Researcher: This site mixes exposed hydrophobic side chains with lysines and open backbone groups, so a binder has to cover nonpolar surface while accommodating charge and hydrogen bonds. The target is a DUF4279 domain-containing protein from Paenibacillus, possibly just one domain of it.

Target: MSIRGNCALCFTDSQLNHSEISRILKLTPSTVIERGQVISEALKKKSDTSKWIYKEPILQGEEVSQTLTRLLERLDHEVINNVIRKSNNSCIAIYINSEMAQIGFELSNKAINLLSKFDLRLDIHILSFGLAED

Starting nanobody: QVQLVESGGGLVQAGGSLRLSCAASGSIFDILMMGWYRQAPGKQREVVATSISEDTTRYADSVKGRFTISRDNDKNTVDLQMNNLKPEDTADYYCRAAVRLLDNPPLDYWGQGTQVTVSS

This is the structural model for those sequences.
Amino acid sequence: MSIRGNCALCFTDSQLNHSEISRILKLTPSTVIERGQVISEALKKKSDTSKWIYKEPILQGEEVSQTLTRLLERLDHEVINNVIRKSNNSCIAIYINSEMAQIGFELSNKAINLLSKFDLRLDIHILSFGLAED
Amino acid sequence: QVQLVESGGGLVQAGGSLRLSCAASGSIFDILMMGWYRQAPGKQREVVATSISEDTTRYADSVKGRFTISRDNDKNTVDLQMNNLKPEDTADYYCRAAVRLLDNPPLDYWGQGTQVTVSS
């Protein structure tokens, strides 16, 4: 299977600064973006928001649910609520891409039950480089 | 904002060759994927060739051995060398790019197309 990507925890436009989020969650962010920061040199695109992002990469041979579970197991639901309530947007994002025209993945019962304990929106982004023939 | 501009299309006799080029504004080393797609009249758009991170390429079965995709990071282009052209290769050819951002997800762009006509 040629699925690549990551599962990420993202807080957007938080009242907390990025150091505070890291300290509260006891996590080192993968990416910190400030409002106005260049986020693509090719496009000359700047961010309209501030973001704190922690990513778990989908490892070779790993299913998406395993990656998601590993991310969620790092989180304490009582602690994270302090950050969620102070952020304009909070989500878990699943980003996947593949050269396959048809892309599928499963969310296990364990991952779903674990996700349900958090007040987080789930965003799924799928980018296929193929097109279905019909 | 961002534009992909195709060139190199035209009329060619069967057995001939054409080289399509696609230029992107900015640097293409920020690009996750570039690819060529085609659409014949009355048909759905189909993948012809893709290049992911410069070391992974895929080709449609109908073009394998005849077409070659390549990137040129110095010129910010992706090219499609089309050899031994057949009338069934007649189509509008489109360039596509998925551009990486620091945040997720990448942005997806399409060119406006260039016509290739292969006469028998």

Modeller: Every structure here, and every gain, loss or tie, is calculated rather than measured. Numbering is sequential along each chain, with no antibody scheme. Mutations are in the nanobody, and each candidate is compared with the reference, the best design so far.

Researcher: What does p.Pro105Arg do in CDR3?

Modeller: Computed binding goes up, making this the reference. Proline lay against target Tyr95 and His125, whereas arginine sits near the like charge of target Lys51. Binder Leu102 also loses its backbone hydrogen bond to target Ile39. These contacts don't explain the gain.

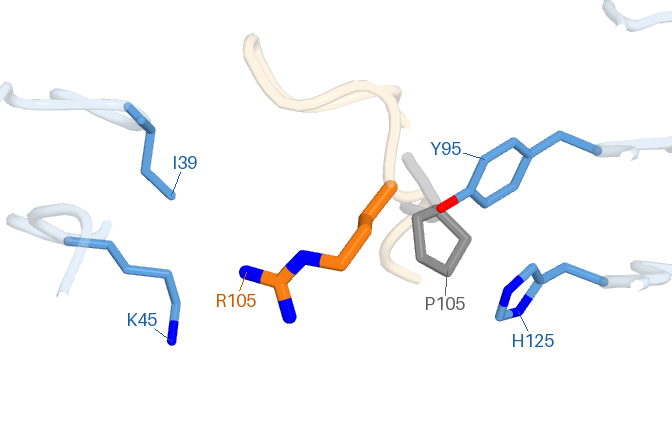
Binder p.Pro105Arg near target Ile39, Lys45, Tyr95 and His125, with the old side chain gray, the new one orange and the target blue. Here and below, any dashes link polar atoms that lie close in one sampled model; some don't hold up in repeat predictions, and the text doesn't count them.

Researcher: And p.Ser27Asp/p.Asp103Gln, in CDR1 and CDR3?

Modeller: A large predicted loss, with no reliable placement of the nanobody. Ser27 only grazed target Ala42, while Asp103 formed a salt bridge with target Lys51. Neutral glutamine cannot replace that charge pairing, a plausible cause, though the mutations aren't separated.

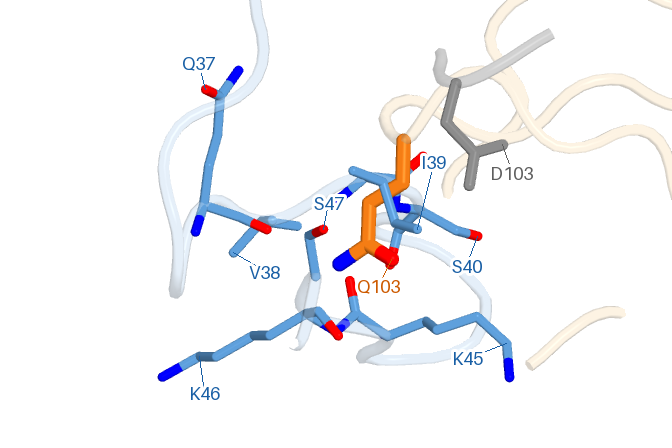
Binder p.Asp103Gln overlaid on the reference pose, near target Ile39, Ser40 and Lys45.

Researcher: What about p.Leu32Phe in CDR1?

Modeller: The calculation strongly disfavors it and finds no convincing pose. Leucine lightly touched target Asn97 and Phe129. Perhaps that space cannot take a rigid aromatic ring.

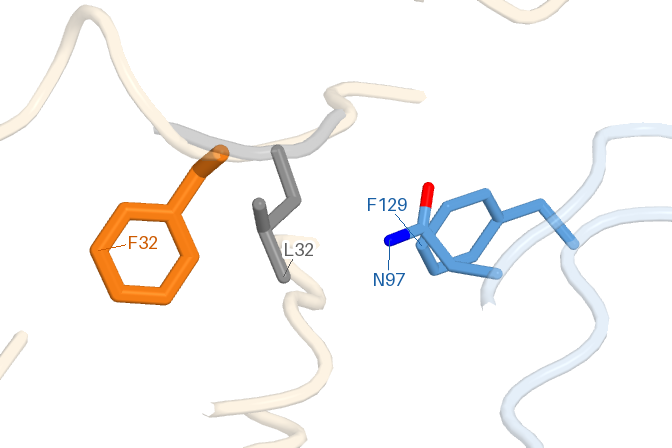
Binder p.Leu32Phe overlaid on the reference pose, beside target Asn97 and Phe129.

Researcher: How does p.Arg100Gln fare in CDR3?

Modeller: Computed binding goes down, so arginine stays. It brushed target Gly5, Asn6, Lys55, Tyr95 and Asn97; glutamine brushes only Asn6 and Lys55. The nanobody shifts, losing hydrogen bonds from its Tyr37 to the target's Phe129 backbone and from its Thr56 to target Arg4. That shift may matter more than the local change.

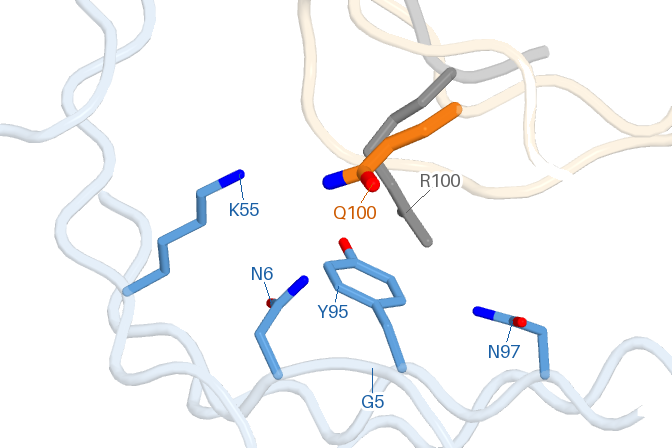
Binder p.Arg100Gln with target Asn6, Lys55, Tyr95 and Asn97.

Researcher: And p.Leu102Met, in the same loop?

Modeller: Predicted binding is essentially unchanged, and the reference keeps leucine. Both side chains rest on target Ile39, suggesting that flexible, nonpolar methionine can do the same job.

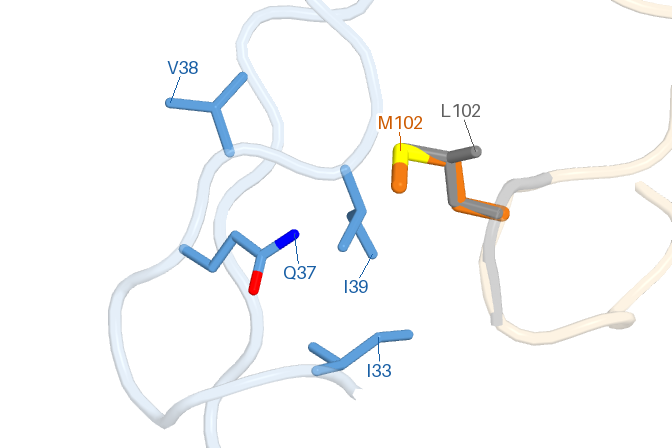
Binder p.Leu102Met beside target Ile33 and Ile39.

Researcher: What happens with p.Asn104Val in CDR3?

Modeller: Computed binding drops sharply, and the pose becomes uncertain. Asparagine hydrogen-bonded to target Asn6 and Lys55 while lying against Tyr95. Valine's side chain cannot make those bonds, so it probably leaves polar partners unsatisfied.

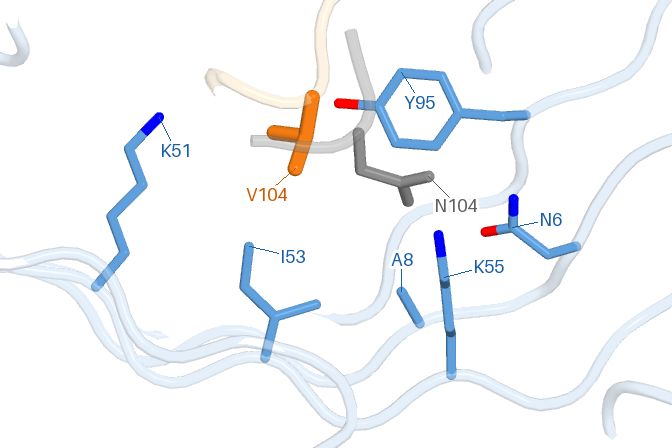
Binder p.Asn104Val overlaid on the reference pose, near target Asn6, Lys55 and Tyr95.

Researcher: What of p.Asp55Gly/p.Pro106Tyr, in CDR2 and CDR3?

Modeller: The calculation favors the pair, and both join the reference. Position 55 has no consistent target contact before or after. Proline at 106 met only target Tyr95; tyrosine also covers Ile96 and Leu127 and hydrogen-bonds to Asn97. A ring with a polar tip suits this mixed surface, although the glycine may contribute indirectly.

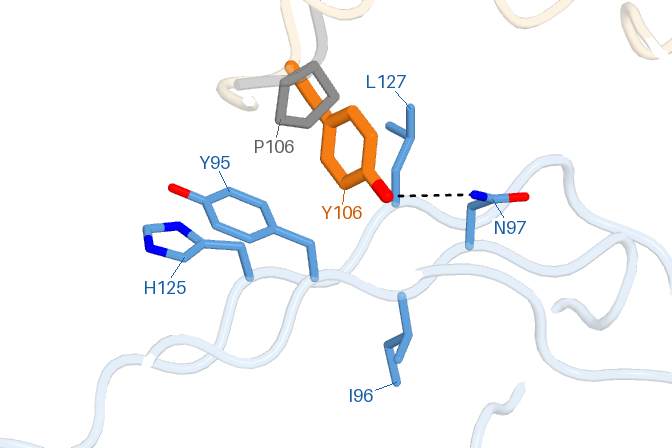
Binder p.Pro106Tyr with target Tyr95, Ile96, Asn97 and Leu127.

Researcher: And p.Leu102Ile/p.Tyr106Pro, both in CDR3?

Modeller: That brings a large predicted loss. Isoleucine keeps target Ile39 and adds Ile33, but proline retreats to Tyr95 alone, giving up Ile96, Leu127 and the Asn97 hydrogen bond. This fits an important role for tyrosine, without clearing the isoleucine of blame.

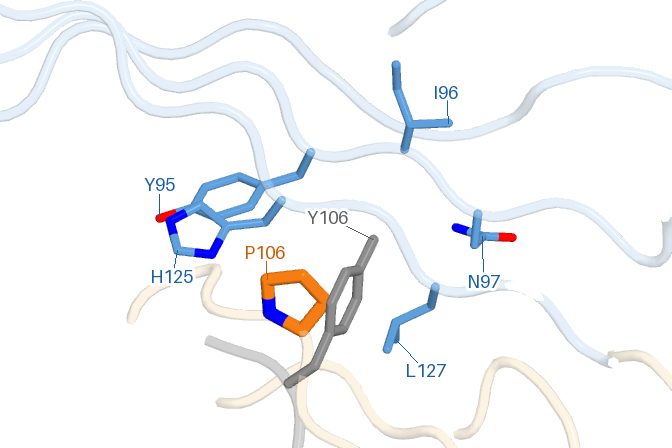
Binder p.Tyr106Pro with target Tyr95, Ile96, Asn97 and Leu127.

Researcher: How about p.Leu102Phe?

Modeller: It is disfavored by the calculation. Leucine's packing against target Ile39 gives way to glancing contacts with Thr31 and Ile33. The flat ring seems to fit less well than an aliphatic chain.

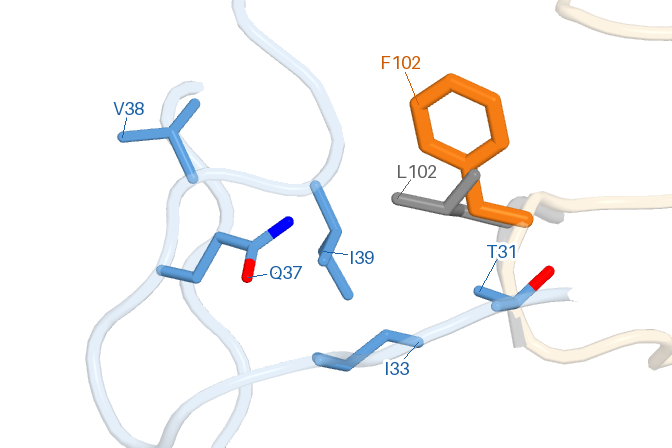
Binder p.Leu102Phe near target Thr31, Ile33 and Ile39.

Researcher: What does p.Arg100Gln do on the present reference?

Modeller: Computed binding goes up substantially, and glutamine is carried forward. Arginine here sat close to positively charged target Lys55. Glutamine lightly touches Asn6 and Tyr95, and binder Leu102 regains its backbone hydrogen bond to target Ile39. Relief of repulsion is a reasonable inference, but only in this setting: the same mutation was disfavored before Gly55 and Tyr106 entered the binder. They may hold the pose differently.

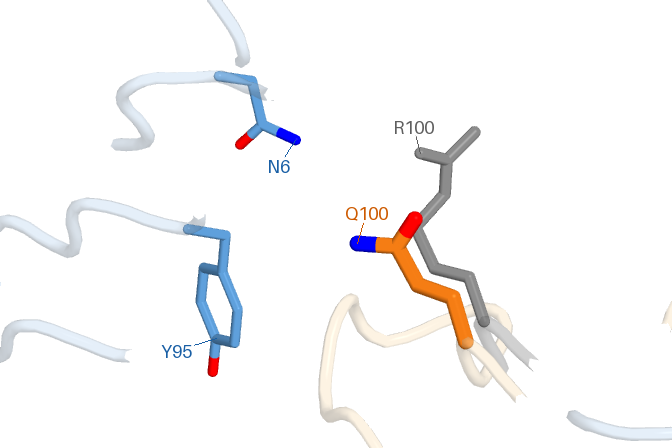
Binder p.Arg100Gln beside target Asn6 and Tyr95.

Researcher: And the CDR3 neighbors together, p.Leu102Tyr/p.Asp103Val?

Modeller: The pair is heavily disfavored by the calculation. Tyrosine retains leucine's contacts with target Thr31, Ile33 and Ile39, but not the backbone hydrogen bond. Valine touches target Lys51 and Ile53 and bonds through its backbone to Tyr95, yet forfeits the Lys51 salt bridge. Binder Asn104 also loses its bond to target Asn6. The new contacts apparently cannot compensate, and either mutation could be responsible.

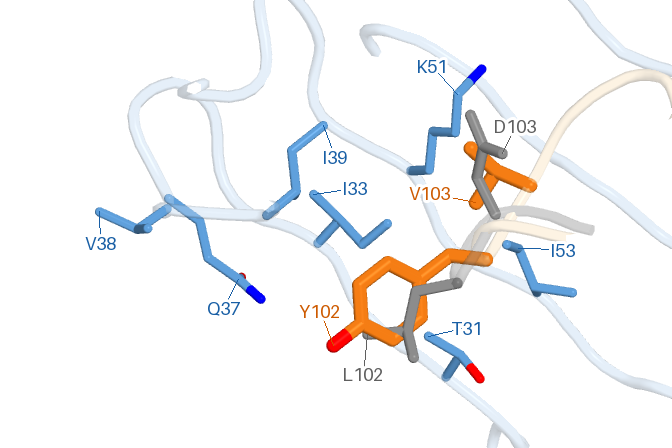
Binder p.Leu102Tyr/p.Asp103Val with target Ile33, Ile39, Lys51 and Ile53.

Researcher: What about p.Phe29Leu/p.Ile52Val, in CDR1 and CDR2?

Modeller: Computed binding falls a long way. Phe29 had no stable target contact, and leucine just reaches target Lys55. Ile52 lay against target Arg4 and Phe129; the shorter valine trades Arg4 for Glu99. The pose moves, breaking binder Tyr37's bond to the target's Phe129 backbone. Altered CDR1 support or altered packing at 52 could underlie this.

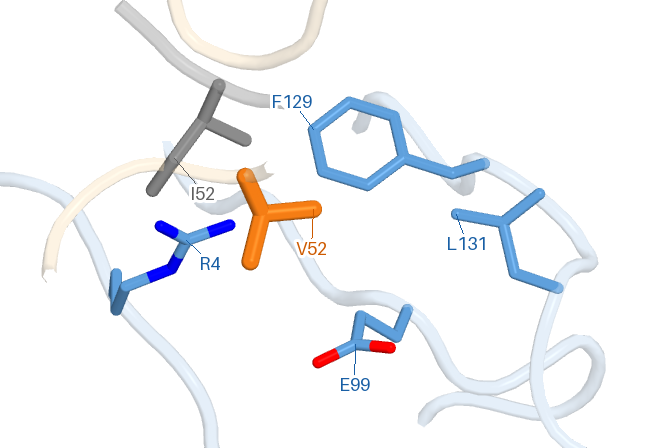
Binder p.Ile52Val with target Arg4, Glu99 and Phe129.

Researcher: And p.Tyr59Asn in CDR2?

Modeller: The predicted loss is large. Tyrosine only skimmed target Leu131, and asparagine makes no lasting contact. Binder Val47 loses target Gly130, and binder Val2 loses target Ala42. Such small changes hardly account for the result; the ring may support the nanobody's own structure.

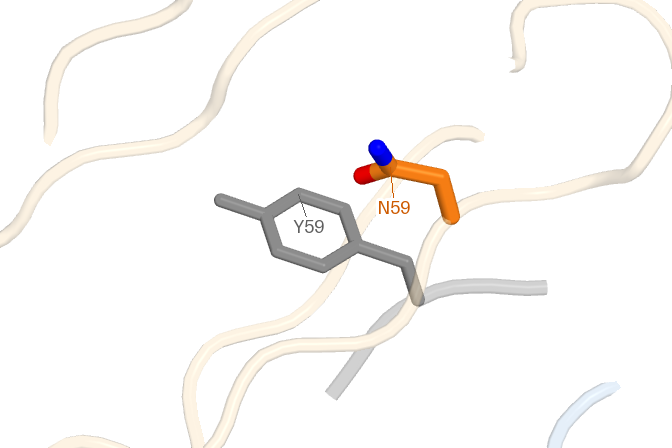
Binder p.Tyr59Asn, with no target residue close enough to draw.

Researcher: What comes of p.Leu107Tyr in CDR3?

Modeller: The calculation finds little difference, so leucine remains. It grazed target Leu43 and Lys45, while tyrosine settles against Lys45. Binder Leu101 also gains target Ser40 and Leu43, showing that extra contact need not improve a prediction.

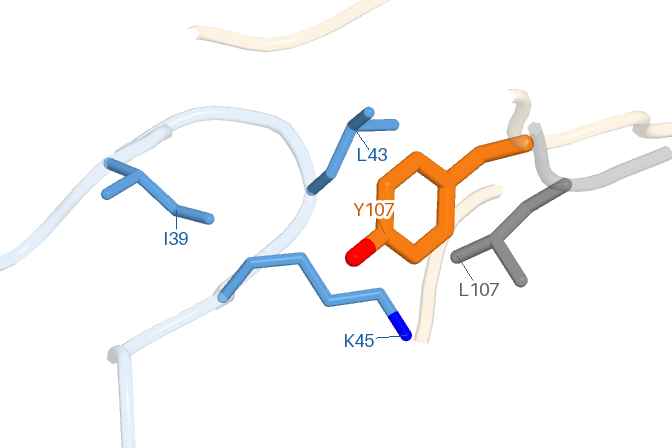
Binder p.Leu107Tyr near target Ile39, Leu43 and Lys45.

Researcher: And p.Ile31Val in CDR1?

Modeller: Computed binding holds about level, and the reference stands. Isoleucine touched target Ala42, and the smaller valine lets go of it, suggesting that this contact is dispensable.

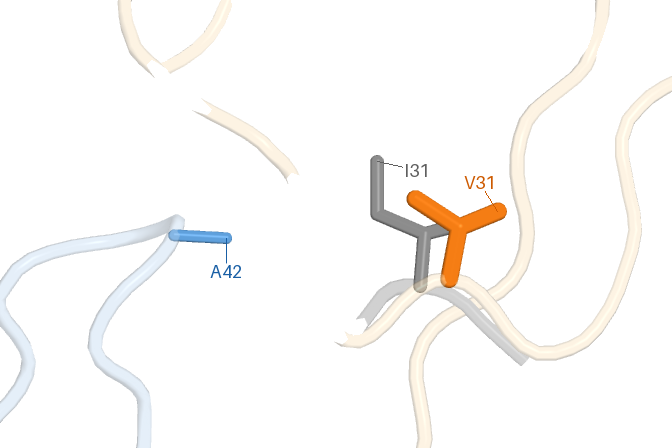
Binder p.Ile31Val beside target Ala42.

Researcher: Which design comes out best overall?

Modeller: The one carrying p.Asp55Gly/p.Arg100Gln/p.Pro105Arg/p.Pro106Tyr. Its predicted binding is far above the starting design's, with a confidently modelled interface.

Final nanobody: QVQLVESGGGLVQAGGSLRLSCAASGSIFDILMMGWYRQAPGKQREVVATSISEGTTRYADSVKGRFTISRDNDKNTVDLQMNNLKPEDTADYYCRAAVQLLDNRYLDYWGQGTQVTVSS

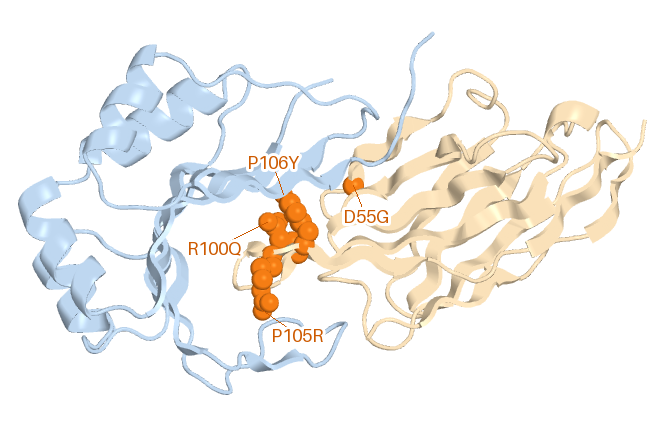
The whole final complex, with the target pale blue, the binder pale orange and side chains differing from the start as orange spheres.

Researcher: So what does this target want from a binder?

Modeller: The predictions favor a CDR3 that combines packing with specific polar partners. That means leucine or probably methionine at 102 against target Ile39, aspartate at 103 for Lys51, asparagine at 104 for Asn6, and tyrosine at 106 across Tyr95, Ile96, Asn97 and Leu127. The evidence for 103 and 106 comes from paired mutations. Neutral glutamine is favored at 100 once the binder has Gly55 and Tyr106, while Arg105 is favored despite nearby target lysines.

Binder Leu32, Met33, Tyr37 and Ile52 gather around target Phe129, with Tyr37 and Arg96 bonding to the target's backbone there. Binder Asp30 bonds to the backbone of target Glu41 and Ala42. Positions 31 and 107 show some tolerance. The predictions argue against phenylalanine at 32 or 102, against nonpolar replacements for the polar partners at 103 and 104, and against assuming that a residue with little target contact, such as Tyr59, is free to change.